# Nanobody substitutions against a plasmid stabilization protein

The surface this nanobody covers is a set of β-strands with an adjoining helix and nearby loops, where hydrophobic side chains lie among charged ones. It belongs to a plasmid stabilization protein from Pseudomonadota.

Target sequence: MRHFFSAEALSDLQRLHDFIAQENPAAASHVARELLDGISGLRRFPRMGKRVVIAPEQQAPDEIRDWLTGNYIVRYLILDDRIIILRIWHGKEDRG

Starting nanobody: EVKLVESGGGLVQPGGSLRLSCAASGSISSFTIMGWYRQTPGKQRDLVADILLLGDTYYGDSVKGRFTISRDNTKNTVYLQMNSLKPEDTAVYYCYGLSPSIRAYWGQGTQVTVSS

In silico complex, binder last:
Amino acid sequence: MRHFFSAEALSDLQRLHDFIAQENPAAASHVARELLDGISGLRRFPRMGKRVVIAPEQQAPDEIRDWLTGNYIVRYLILDDRIIILRIWHGKEDRG
Amino acid sequence: EVKLVESGGGLVQPGGSLRLSCAASGSISSFTIMGWYRQTPGKQRDLVADILLLGDTYYGDSVKGRFTISRDNTKNTVYLQMNSLKPEDTAVYYCYGLSPSIRAYWGQGTQVTVSS
Repeated sequence: MRHFFSAEALSDLQRLHDFIAQENPAAASHVARELLDGISGLRRFPRMGKRVVIAPEQQAPDEIRDWLTGNYIVRYLILDDRIIILRIWHGKEDRG
Repeated sequence: EVKLVESGGGLVQPGGSLRLSCAASGSISSFTIMGWYRQTPGKQRDLVADILLLGDTYYGDSVKGRFTISRDNTKNTVYLQMNSLKPEDTAVYYCYGLSPSIRAYWGQGTQVTVSS
């Protein structure tokens, strides 16, 4: 199973890097590695994340899930033989 | 609210070609994924092809090598070039877009009929 990053998820990674680096520049690199390793785990066990409840009017796929790792949340879509990383947040961020 | 309108469907002989267009009323750069599904009566919609904003494409096994998806962000349009059409490709083709807020947008559909 392959993984792809949405444009939004890549932007989220940059934002998270900048957020962490303000207080601890060395930690920013470690967090990036932690997230990439976790995404590799999703490829083997794609349904280990918690299903996101989708309002019927959104007409969105049911296979959208949130995977929590440490202080981070990875939102992803399972589509056929792919996972698509939609968003990445720190747990203290507004997931609005 | 973005609306999706398909065009380009019709009747074609086996082996023929059609090009479907999906015009959006707003910027398609706001969609994480755009693509095409097709449906025959009594069956669920099948994924035909999709394309990510960054350009990665995906095709269902039954259409690989025959169909090509593309997008033109300046025209807010997604295209499906369908070559070597078979009777099995007969269906209503729906344009689909998924926003970053996990909201799906569906077109009204366009009929493609491949007559033997």

Nothing here is measured at the bench: the structures and the effects on binding are all computed. Numbering runs sequentially along each chain rather than by an antibody scheme, and every substitution is in the binder.

In the starting design, CDR1 hydrogen-bonds to target E8 through T32 and rests I33 on target I84. CDR2 pairs D50 with target R82, sets Y58 against target D80 and R82, lays L52 and D56 on target F4, and puts L54 on target A7. CDR3 meets target E8 through P100, target I54 and I64 through I102, and target Q58 through S101, R103 and A104. Each variant is built on and compared with the baseline, the best design so far.

1. The D50->N, A104->R mutant should bind the target less avidly than the baseline. Binder D50 normally forms a salt bridge with target R82, and binder A104 a backbone-to-backbone hydrogen bond with target Q58. The variant gives up a negative charge and adds a long cation, but it has no reliable pose and the two effects cannot be separated.

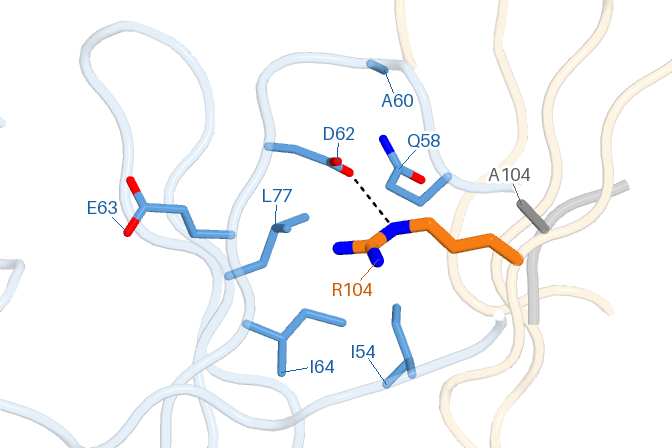
Binder A104->R near target Q58, A60, D62 and E63, with the old side chain gray, the new one orange and target residues blue. Here and below, any dashes link polar atoms that lie close in one sampled model; only those that persist from model to model count as bonds in the text.

2. D50->E, compared with the baseline, is predicted to reduce affinity sharply. Glutamate keeps the charge that pairs with target R82 but carries it one methylene farther out. The complex cannot be modelled with confidence, so it is only an inference that the salt bridge needs aspartate's shorter reach.

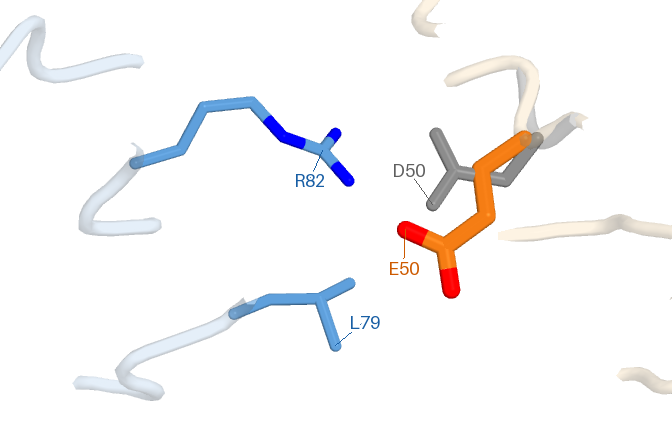
Binder D50->E, laid onto the earlier design's pose, beside target L79 and R82.

3. The short version for S101->R: much worse predicted binding. In the baseline, this CDR3 serine has a backbone hydrogen bond with target Q58. A bulky, charged arginine may disturb the loop that presents it, though the variant's placement is too uncertain to tell.

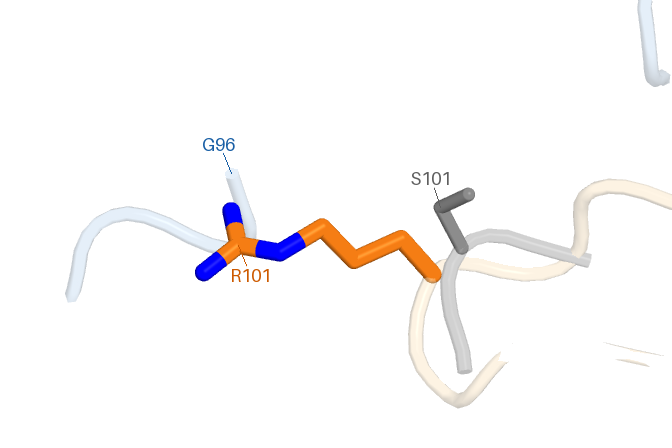
Binder S101->R with target G96.

4. The D50->N, Y58->N mutant should bind more weakly than the baseline. It removes both the charge facing target R82 and the tyrosine that covers target D80 and R82 while hydrogen-bonding to the former. Short, neutral asparagines plausibly do neither job well, but no dependable pose emerges and neither substitution can be blamed alone.

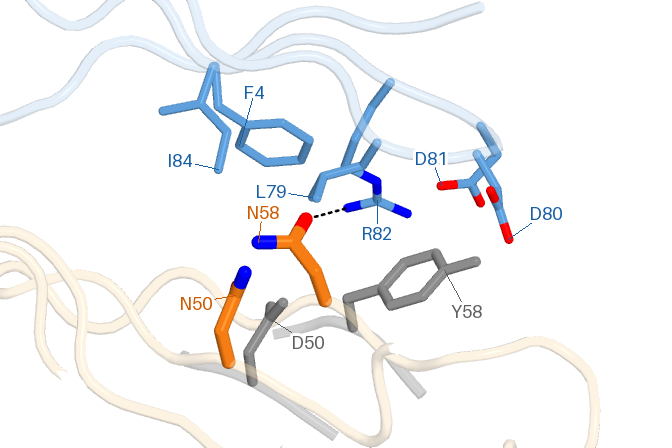
Binder Y58->N and D50->N near target F4, L79, D80, D81 and R82.

5. I33->L with I102->L is predicted to enhance affinity over the baseline. In CDR1, packing on target I84 fades to a light touch on target L79 and I84. In CDR3, the new leucine keeps target I64 and trades target I54 for L86, while binder L98 gains contact with target P61. Moving the side-chain branch outward may improve the overall hydrophobic fit, though neither change is isolated. Both enter the baseline.

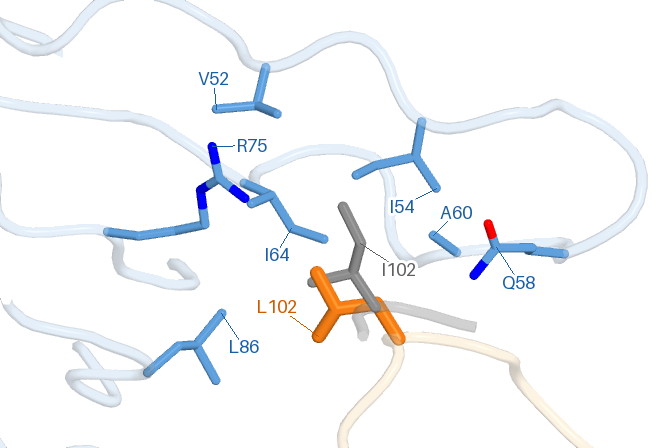
Binder I102->L among target V52, I54, I64, R75 and L86.

6. For L54->G, expect far worse binding. This CDR2 leucine lies against target A7 in the helix, and without it the model finds no trustworthy arrangement. Glycine removes the nonpolar contact and loosens the backbone, either of which could account for the loss.

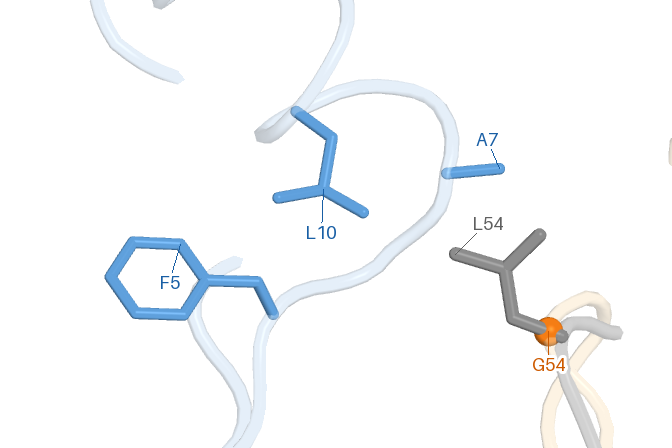
Binder L54->G beside target F5, A7 and L10.

7. The D50->L mutant should hold the target less tightly than the baseline. The salt bridge to target R82 disappears, leucine only grazes target L77 and L79, and the binder shifts. Binder Y37, L47 and Y58 pick up target P61, L79 and I84, respectively, but binder L52 and D56 leave target F4, and binder Y58 loses its hydrogen bond to target D80. The new packing apparently cannot repay those losses, which suggests that the salt bridge helps position CDR2.

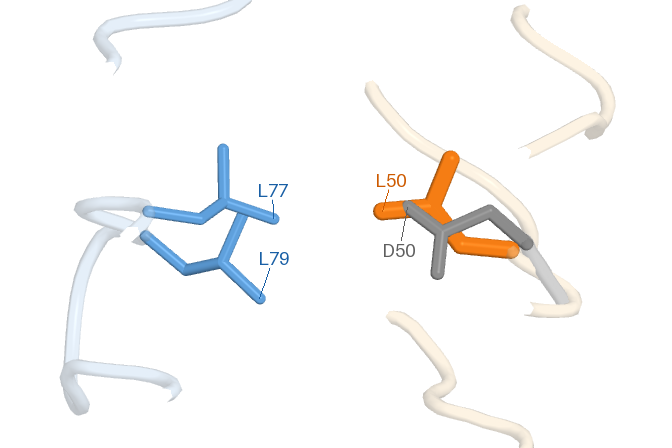
Binder D50->L near target L77 and L79, with the old binder laid onto the new pose.

8. L98->Y is predicted to cut affinity far below the baseline's. The CDR3 leucine sits against target P61, whereas the tyrosine variant cannot be placed reliably. A larger, rigid ring with a polar tip may simply not fit there.

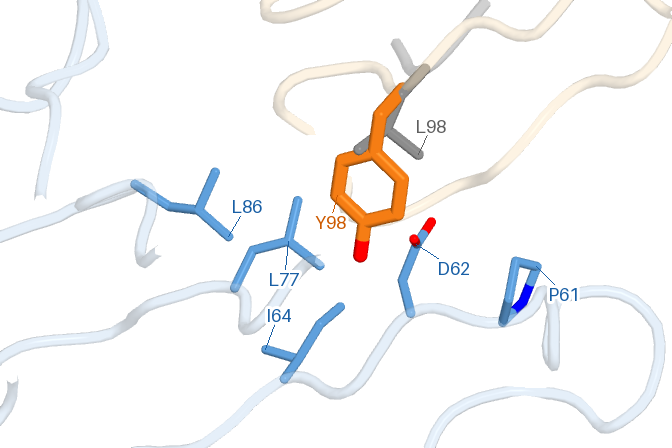
Binder L98->Y among target P61, D62, I64, L77 and L86.

9. In brief, S99->T is predicted to bind better than the baseline. Neither serine nor threonine makes a persistent contact with the target, although binder L53, over in CDR2, now meets target A7. A β-branched residue might steady CDR3, but the contacts offer no direct explanation. Binder T99 is carried forward.

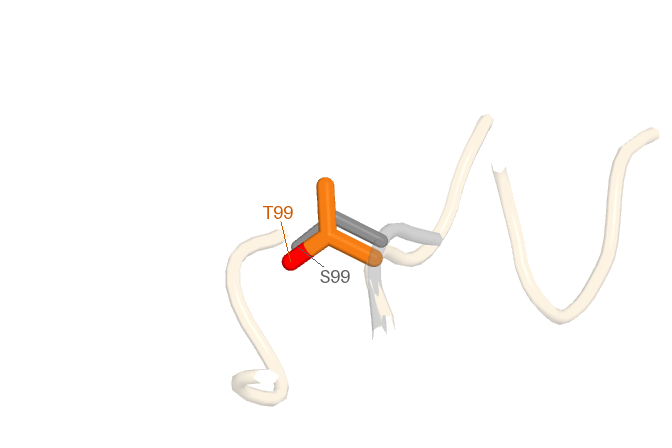
Binder S99->T, with no target residue close enough to draw.

10. The A104->W mutant should bind more avidly than the baseline. Alanine offers a backbone hydrogen bond to target Q58 and contact with target Q59. Tryptophan retains a backbone hydrogen bond there and spreads across target Q58, A60, P61 and L77. Binder L98 leaves target P61 as framework Y37 reaches it, while binder L47 gains target L79 and binder L102 gains target R75. The indole probably covers a largely nonpolar patch that a methyl group cannot span, and it joins the baseline.

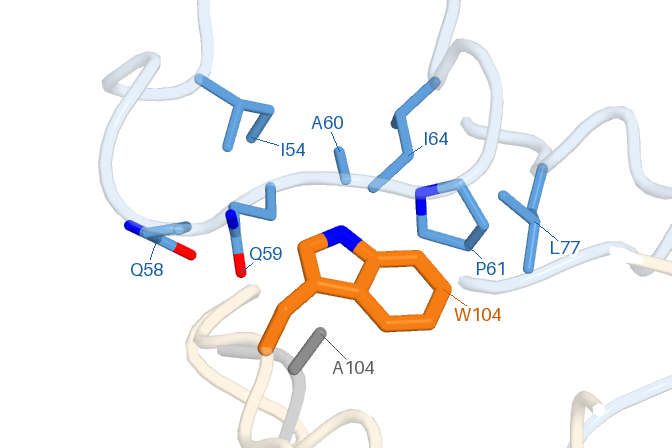
Binder A104->W beside target Q58, Q59, A60, P61 and L77.

11. D56->W with W104->S is predicted to reduce affinity greatly. Binder position 56 stays on target F4, but serine at binder position 104 merely brushes target Q58 through P61, and binder L47 loses target L79. New contacts from binder Y58 to target D81 and from binder Y96 to target P61 evidently do not compensate. Loss of the CDR3 indole is the natural suspect, though this pair does not isolate it.

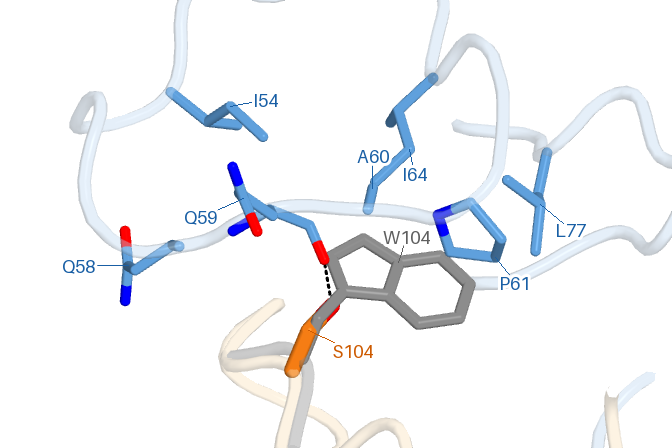
Binder W104->S near target Q58, Q59, A60, P61 and L77.

12. The short version for D50->M with D56->W: worse predicted binding. Methionine surrenders the salt bridge to target R82 and scarcely reaches target L79 and I84, while tryptophan keeps target F4 and also leans on target R82. Binder Y58 and Y96 gain target L79 and P61, respectively, and binder L33 leaves target I84. As with D50->L, added packing seems a poor exchange for the charge pair, although the tryptophan may share the blame.

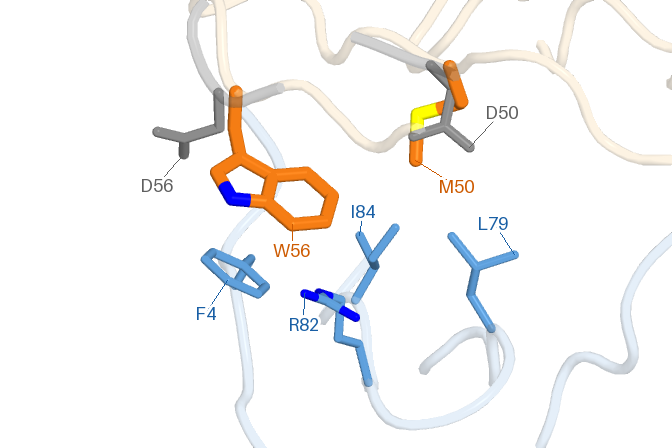
Binder D56->W and D50->M with target F4, L79, R82 and I84.

13. The T32->H mutant should bind less avidly than the baseline. Histidine preserves the hydrogen bond and packing with target E8 and adds target L86. Binder L98 gains target I64, but binder P100 comes off target E8. The larger ring may crowd neighbouring CDR3, though the contacts alone do not clearly explain the decline.

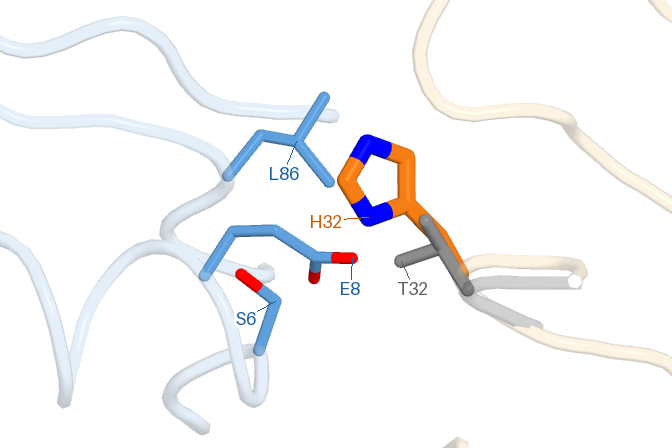
Binder T32->H beside target S6, E8 and L86.

14. D56->K, compared with the baseline, is predicted to leave affinity about the same. Lysine lies against target F4 as aspartate does, so this contact seems to depend little on the sign of the charge. The baseline keeps its aspartate.

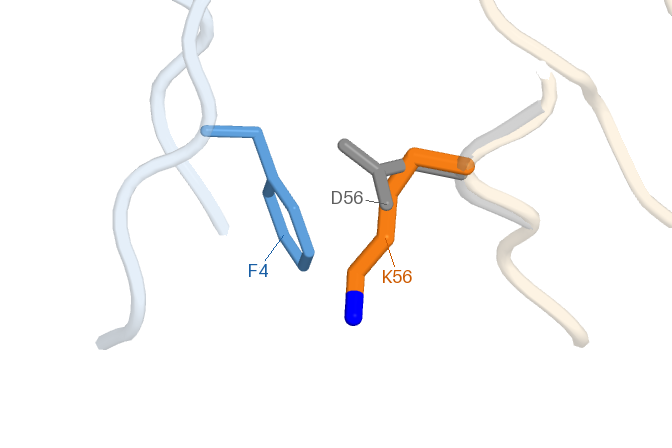
Binder D56->K beside target F4.

15. For L98->V, weaker binding is predicted. In the current baseline this leucine rests on target L86, whereas the shorter valine makes no lasting contact. Binder L47 moves from target L79 to D80, binder L52 gains target F4, and binder T32 loses its packing on target E8. Together with the tyrosine variant, this suggests a space best matched by leucine's size.

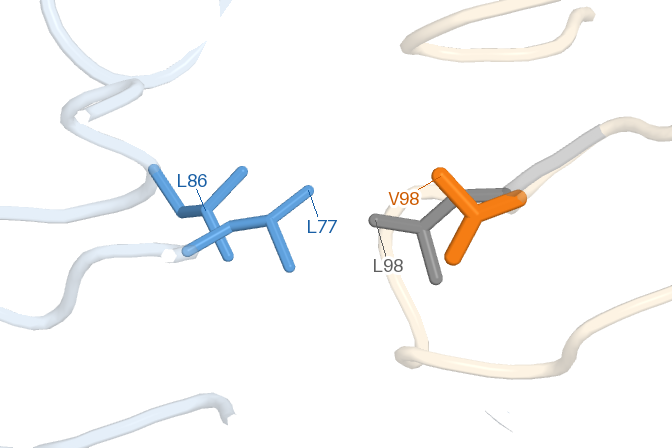
Binder L98->V near target L77 and L86.

16. The Y58->I mutant should bind less tightly than the baseline. Tyrosine covers target D80 and R82 and hydrogen-bonds to target D80 and the backbone of target D81. Isoleucine contacts target F4 and R82 but has no hydroxyl to offer. Binder L47 gains target D80, binder L33 loses target I84, and binder K64 approaches the like-charged target R2. The missing hydrogen bonds and that repulsion could both contribute.

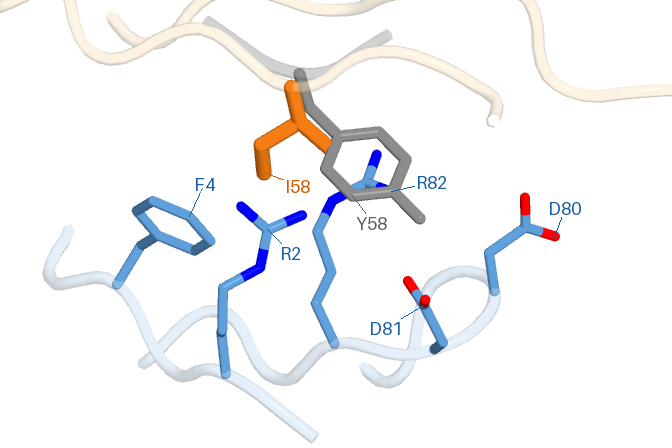
Binder Y58->I among target R2, F4, D80, D81 and R82.

17. L53->I with W104->S is predicted to reduce affinity steeply. Isoleucine only skims target A7, where leucine packs. Serine keeps the backbone hydrogen bond to target Q58 and contact with target A60, but loses the indole's packing on target Q58, P61 and L77. Binder T32, L33 and L47 also lose packing, while binder Y96 and L102 gain target P61 and L86, respectively. The result again fits a need for bulk at binder position 104, without clearing L53->I.

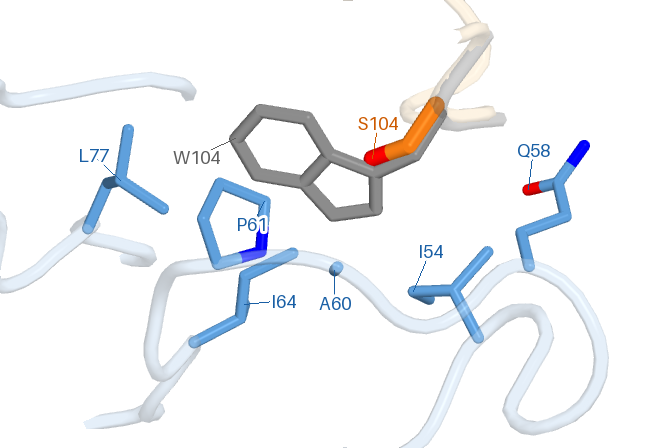
Binder W104->S with target Q58, A60, P61 and L77.

The best design overall is variant 10, which carries I33->L, S99->T, I102->L and A104->W. Its interface is modelled with confidence, and it is predicted to bind far better than the start.

Final sequence: EVKLVESGGGLVQPGGSLRLSCAASGSISSFTLMGWYRQTPGKQRDLVADILLLGDTYYGDSVKGRFTISRDNTKNTVYLQMNSLKPEDTAVYYCYGLTPSLRWYWGQGTQVTVSS

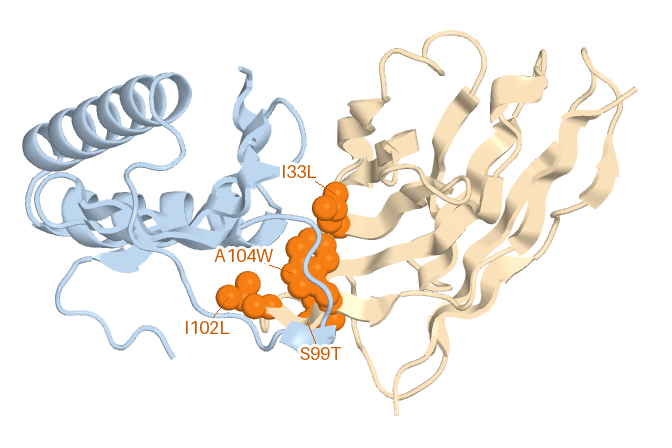
The whole final complex, with the target pale blue, the binder pale orange and the side chains that differ from the start as orange spheres.

The predictions favor a binder that combines precise polar contacts with well-fitted hydrophobic ones. Facing target D80 to R82, they favor aspartate at binder position 50 for the salt bridge and tyrosine at 58 for packing and hydrogen bonds. Over target Q58, A60, P61 and L77, they favor a broad tryptophan at binder position 104. Leucine suits binder position 54 against target A7 and binder position 98 against target L86, while the binder's leucines at 33 and 102 are supported only as a pair. Threonine is preferred at binder position 32, facing target E8, and at binder position 99, where its effect appears indirect. Binder position 56 accepts either aspartate or lysine.

In the binder, the predictions argue against lengthening or neutralizing D50, stripping the side chain from L54, replacing Y58 or W104 with smaller residues, resizing L98, or placing histidine at 32 or arginine at 101.